# Substitutions in a minibinder against an HsdR N-terminal domain protein

The target is a type I restriction enzyme HsdR N-terminal domain-containing protein from a Saprospiraceae bacterium.

Target sequence: MFYNTINCMVELDLLSHQSQLRTKQSNGQTYIWDEIRRKWLRLTPEEMVRQLILQFLMESGYSPRLIQVEKKVLYHGLDRRFDIVAYEKELIPFLLIECKSPKVQLNQATFDQIAQYNMSLTVPFLWVSNGKQNFCCQMDYENRSYQFLDHIPVPG

Starting binder, 71 residues: MIEKLAKLSVEELLKEIEKQDPELGPFVNFYLKANPSIKSESAKEKILKEFFSEEELEELEKAYEESLKKQ

Predicted structure:
Amino acid sequence: MFYNTINCMVELDLLSHQSQLRTKQSNGQTYIWDEIRRKWLRLTPEEMVRQLILQFLMESGYSPRLIQVEKKVLYHGLDRRFDIVAYEKELIPFLLIECKSPKVQLNQATFDQIAQYNMSLTVPFLWVSNGKQNFCCQMDYENRSYQFLDHIPVPG
Amino acid sequence: MIEKLAKLSVEELLKEIEKQDPELGPFVNFYLKANPSIKSESAKEKILKEFFSEEELEELEKAYEESLKKQ
């Protein structure tokens, strides 16, 4: 158990949403329902985290119409793919989310790497989660830096 | 191969996992319960390999074996 990153993390109980997840069996494989993409996906640990986060967002007041999952976006002629993008009312990108399996250890160094990878996107908030650890920051593109938050922002 | 871990009940397996990482257990529990057909040792091992690397499973097996020797 790592203690050194406690002050950088948001405390969330994402597993409280597990009763809202839909699963099914087919041909010896387990699938999980994605309400945003409206399809069944093979259940993996990372997909489980993504679906818990989607339930959290909808319970927090994000409209499903303002959430996109595994979206390809052209930015300066380059294809970029995001795990989850949440938008403000006027379809302005607001929160970018990167999902990892719960077995993947997160710390400030791994967060820095993900934040640097996403510096070209101008989305004001970034959340990286493995389901049990949650890092969220406000991006500062002018200074190529960020500040950690103690909560997940909601548009408003 | 995780020969001894695969013979454990789901409850026993979760206890062994939680000894190494207490916060991981509830996530593994959901994953295992979403796969209700895990009755055979090979099915259980296949499902666990979606969650853990082979190296991680071998390390967990060794830790379990060591705990048996202390009894």

All structures and effects on binding described here are computational predictions, not measurements.

1. Phe27Tyr with Glu56Asp has no clear predicted effect on binding. In the binder's third helix, Phe27 lies against target Leu15, Met48, Pro102, Gly131 and Lys132. Tyrosine keeps most of these, reaches Leu52 and hydrogen-bonds to the Gly131 backbone, but leaves Lys132, so gains and losses may cancel. Binder position 56 makes no lasting contact. The starting design remains the baseline.

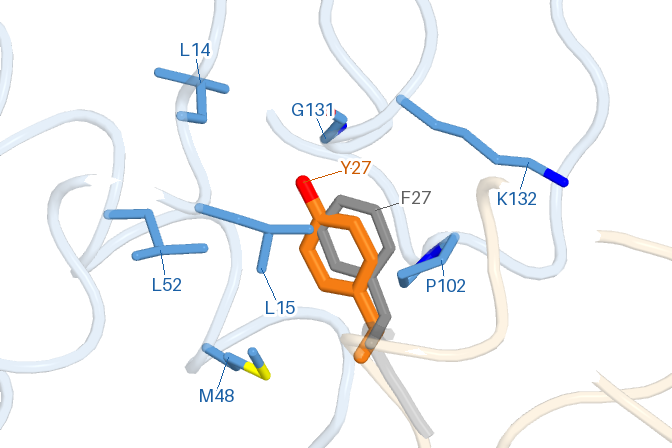
Phe27Tyr near target Leu15, Met48 and Gly131, with the old side chain gray, the new one orange and target residues blue. The close-ups each come from a single predicted structure, whose polar contacts are dashed; the discussion ignores those that don't recur across predictions.

2. With Phe30Leu and Ala34Leu, the binder's hold is predicted to tighten. Both lie in the third helix. Leu30 keeps phenylalanine's contacts with target Gln18 and Met48 and trades Leu21 for Leu15 and Leu52. Ala34 offered backbone hydrogen bonds, whereas Leu34 packs against target Thr23, Leu43 and Met48. The pair probably covers this largely nonpolar surface more fully, and becomes the baseline.

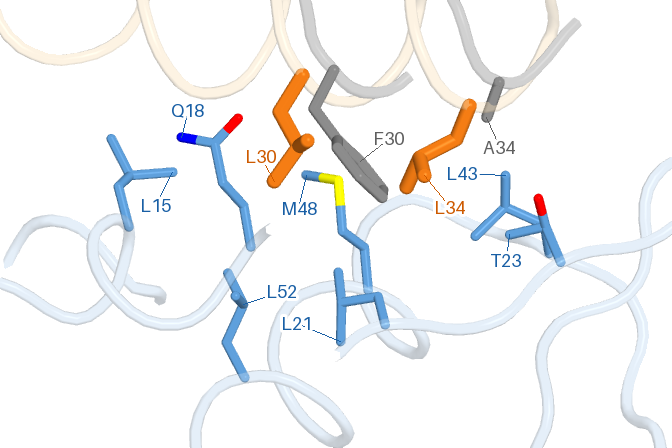
Phe30Leu and Ala34Leu beside target Leu15, Thr23, Leu43, Met48 and Leu52.

3. The Tyr31Val, Phe52Leu variant is expected to bind less strongly than the baseline. Binder Tyr31 spans target Leu43, Thr44, Pro45 and Met48 and hydrogen-bonds to the Leu43 backbone. The short valine reaches only Met48, and the binder's Leu30 and Leu34 also lose packing. Leu52, in a binder loop, merely grazes target Lys103, making the missing tyrosine the likelier cause.

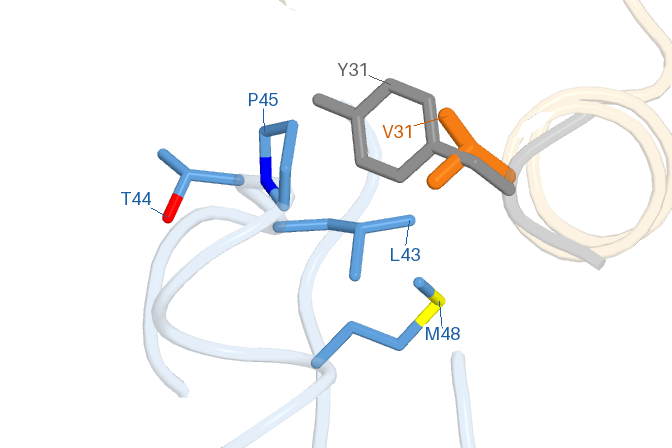
Tyr31Val beside target Leu43, Thr44, Pro45 and Met48.

4. Leu24Met with Ser37Gln is predicted to be favorable. At the start of the third helix, the longer methionine keeps leucine's contact with target Pro102 and adds Lys132, although binder Asp21 loses its salt bridge to that lysine. In the loop after the helix, Ser37 only brushed target Gln25, while glutamine hydrogen-bonds to Gln25 and Thr30. Either added reach could explain the gain, and both substitutions enter the baseline.

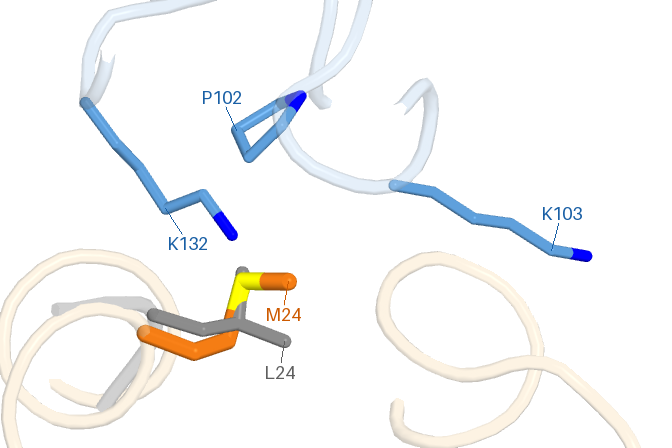
Leu24Met beside target Pro102, Lys103 and Lys132.

5. Given Pro36Ala and Phe51Gln, the modelled hold loosens sharply. Phe51, in the binder's fourth helix, rests on target Pro45, Met48 and Pro102. The polar glutamine retains only Pro45, suggesting that this patch needs a hydrophobic partner. Binder position 36 hardly meets the target either way, though removing proline may make its loop more flexible.

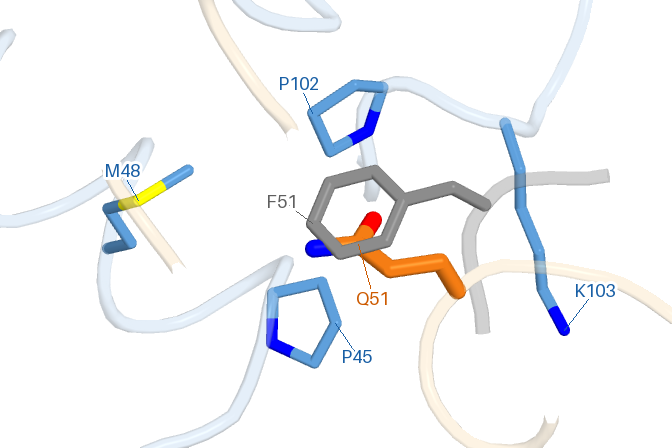
Phe51Gln beside target Pro45, Met48 and Pro102.

6. The Phe27Tyr, Phe51Met variant is computed to bind about as strongly as the baseline. Tyr27 again hydrogen-bonds to the target's Gly131 backbone, this time giving up Met48 and Pro102. Met51 loses target Met48 but holds Pro45 and Pro102, so a flexible nonpolar chain seems able to stand in for the ring. Neither substitution is kept.

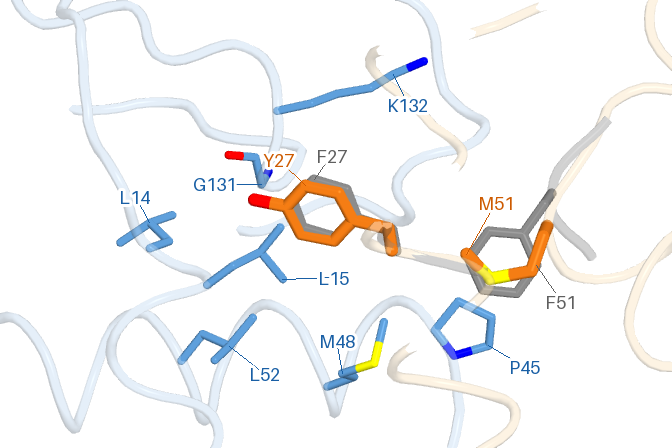
Phe27Tyr and Phe51Met with target Leu15, Pro45, Met48, Gly131 and Lys132.

7. Phe51Tyr with Glu56Pro is predicted to be unfavorable. Tyr51 touches target Pro45 but loses Met48 and Pro102, much as glutamine did, perhaps because its hydroxyl suits the nonpolar patch poorly. Binder position 56 stays off the interface, but proline could disturb the fifth helix, where it sits.

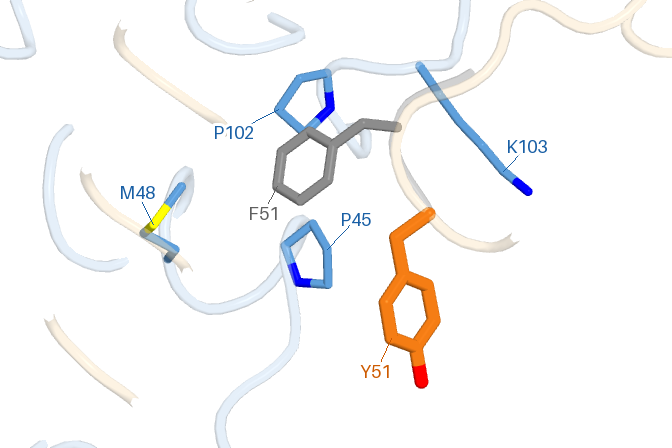
Phe51Tyr beside target Pro45, Met48 and Pro102.

8. With Met24Val and Leu34Ala, the hold is expected to loosen. Val24 keeps target Lys132 but no longer reaches Pro102. Ala34 retains backbone hydrogen bonding yet gives up the packing against target Thr23, Leu43 and Met48, and binder Leu30 slips off target Leu15 and Leu52. Both side chains are probably too short for their sites.

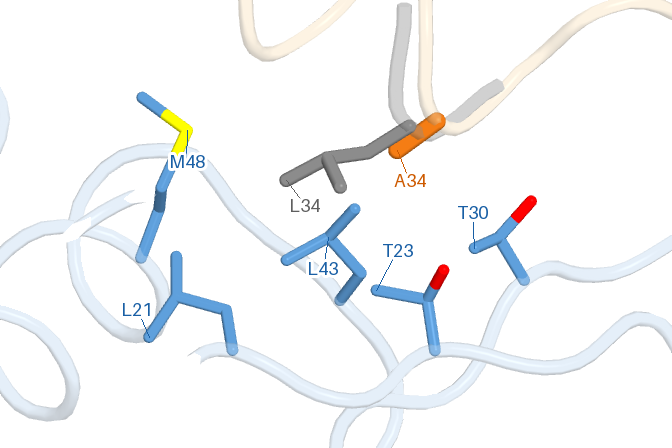
Leu34Ala beside target Thr23, Leu43 and Met48.

9. The Asn35His, Phe52Leu variant is modelled as binding less strongly than the baseline. In the binder loop, His35 preserves asparagine's hydrogen bond to target Thr30 and adds packing there, but nearby Gln37 loses its bonds to Gln25 and Thr30. Binder position 52 only skims target Lys103 with either residue, while Phe51 beside it loses target Met48. The cost may be indirect and could come from either substitution.

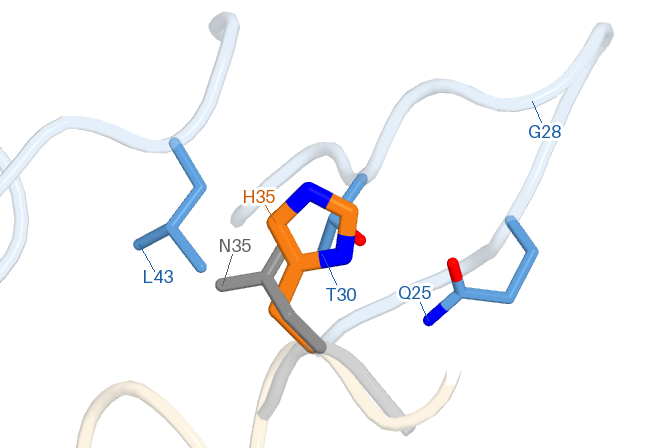
Asn35His near target Gln25, Gly28 and Thr30.

10. Lys33Leu with Glu50Asp has essentially no predicted effect. Leucine cannot make the hydrogen bond that binder Lys33 gave to target Gln18, and it finds no other partner. Asp50 touches target Pro45 as glutamate did. The lysine's bond appears dispensable, and the baseline is unchanged.

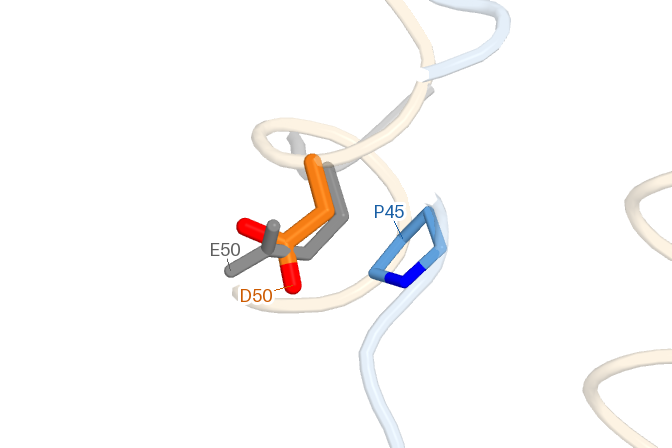
Glu50Asp beside target Pro45.

11. Once Phe27Asn and Tyr31Arg are present, the computed hold loosens drastically. The variant cannot be placed reliably on the target, so its contacts are unknown. The original rings together covered target Leu15, Leu43, Pro45, Met48 and Pro102, a surface that a small amide and a charged chain are unlikely to suit.

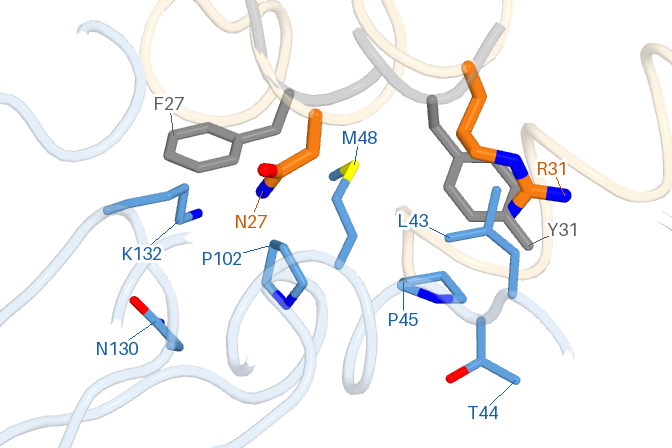
Phe27Asn and Tyr31Arg laid onto the baseline pose, near target Leu43, Pro45, Met48 and Pro102.

12. The Leu30Gly, Leu34Tyr variant is predicted to bind less strongly than the baseline. Glycine makes a backbone hydrogen bond to target Gln18 but leaves Leu15, Met48 and Leu52 without this position's packing, and it tends to destabilize helices. Tyr34 keeps target Thr23 and Leu43 and reaches Gln18, but loses Met48, as do binder Phe27 and Phe51. The new polar contacts apparently fail to repay the lost packing.

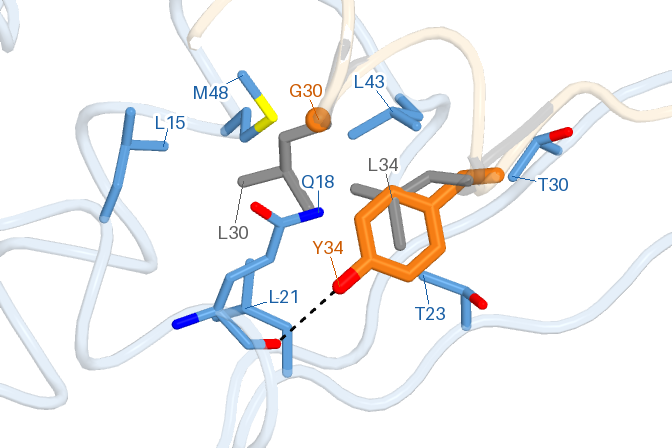
Leu30Gly and Leu34Tyr near target Leu15, Gln18, Thr23, Leu43 and Met48.

13. Leu30Arg with Phe51Pro is computed to be highly unfavorable. No dependable binding arrangement emerges. Arginine would bring charge to the site formed by target Leu15, Met48 and Leu52, while proline removes the ring from target Pro45 and Pro102 and may distort the binder's fourth helix. Either could be responsible.

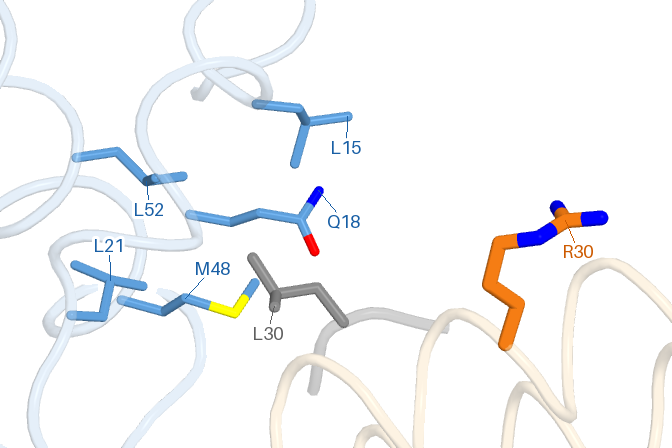
Leu30Arg laid onto the baseline pose, near target Leu15, Met48 and Leu52.

14. With Lys49Arg and Ser53Thr, the hold is expected to stay about the same. Binder position 49 keeps its backbone hydrogen bond to target Lys103, an interaction that needs no particular side chain. Thr53, like serine, makes only glancing contact with that lysine. These conservative substitutions are not carried forward.

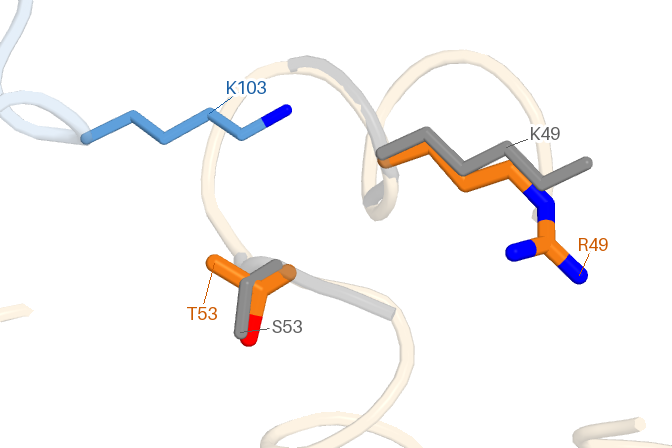
Lys49Arg and Ser53Thr beside target Lys103.

15. The Leu30Tyr, Tyr31Leu variant is predicted to bind far less strongly than the baseline. Its position on the target is too uncertain to assign contacts. Leucine lacks the hydroxyl available to Tyr31 for bonding to the target's Leu43 backbone, and Tyr30 may be too bulky or polar for leucine's site. Exchanging these neighbors preserves composition, so placement seems to matter.

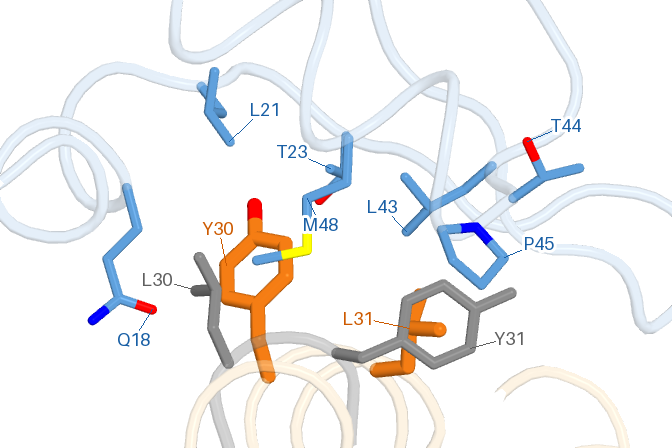
Leu30Tyr and Tyr31Leu near target Gln18, Leu43, Pro45 and Met48.

16. Leu30Asn with Leu34Trp is strongly unfavorable in the prediction. Asn30 hydrogen-bonds to target Gln18 but abandons Leu15, Met48 and Leu52. Trp34 keeps leucine's partners and adds target Gln18 and Leu21, while binder Gln37 loses its hydrogen bonds. The larger ring does not rescue the variant, and its bulk may contribute to the loss.

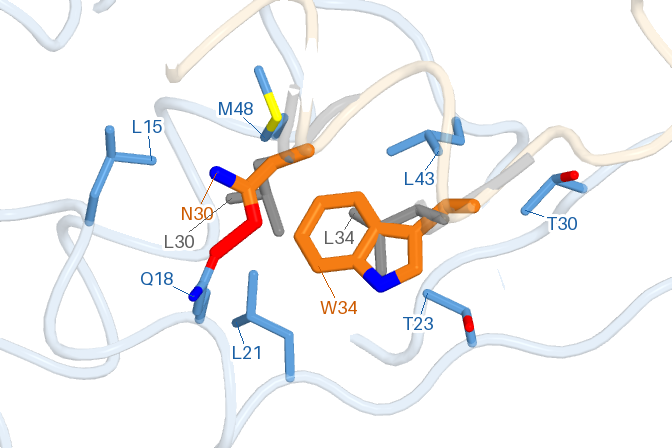
Leu30Asn and Leu34Trp near target Leu15, Gln18, Leu21, Leu43 and Met48.

17. Given Leu34Met and Gln37Glu, the modelled hold is about unchanged. Methionine reproduces leucine's packing against target Thr23, Leu43 and Met48. Glu37 loses the hydrogen bonds to target Gln25 and Thr30, which suggests they are not essential, although methionine could be masking a cost. The baseline stands.

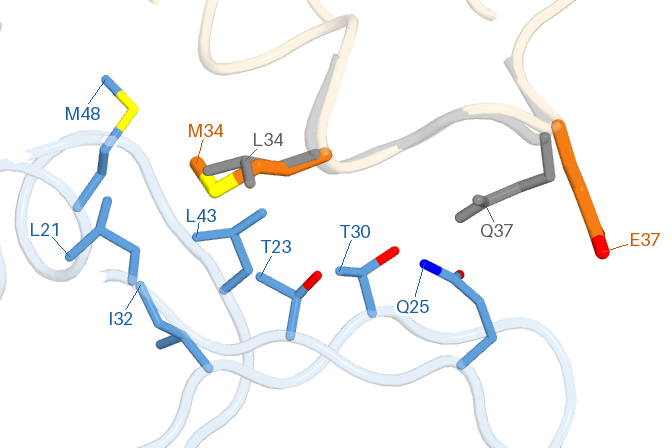
Leu34Met and Gln37Glu near target Thr23, Gln25, Thr30, Leu43 and Met48.

The best design is variant 4, which carries Leu24Met, Phe30Leu, Ala34Leu and Ser37Gln. It is predicted to bind far better than the starting design, with a confidently modelled interface.

Final binder: MIEKLAKLSVEELLKEIEKQDPEMGPFVNLYLKLNPQIKSESAKEKILKEFFSEEELEELEKAYEESLKKQ

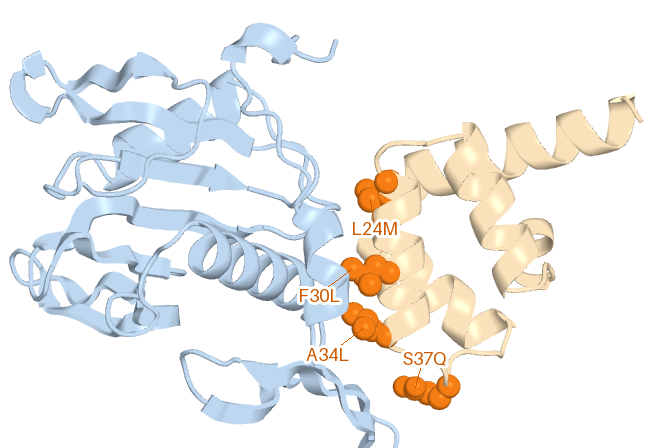
The final complex, with the target pale blue, the binder pale orange and side chains that differ from the start as orange spheres.

The predictions favor hydrophobic coverage of target Met48 and its surroundings by binder positions 27, 30, 31, 34 and 51. Position 27 suits phenylalanine or tyrosine, facing target Leu15 and Gly131. Position 30 favors leucine against target Leu15 and Leu52. Position 31 favors tyrosine, which both packs and bonds to the target's Leu43 backbone. Position 34 takes leucine or methionine against target Thr23 and Leu43, and position 51 takes phenylalanine or methionine across target Pro45 and Pro102.

At the edges, the favored binder has Met24 reaching target Pro102 and Lys132, with Asn35 and Gln37 bonding to target Thr30. Binder positions 33, 37, 49, 50 and 53 appear to tolerate some change. The predictions argue against small, charged or amide side chains at the central positions, tyrosine at 30 or 51, large rings at 34, and proline within helices. Because every substitution was tested in a pair, these preferences for individual positions remain inferences.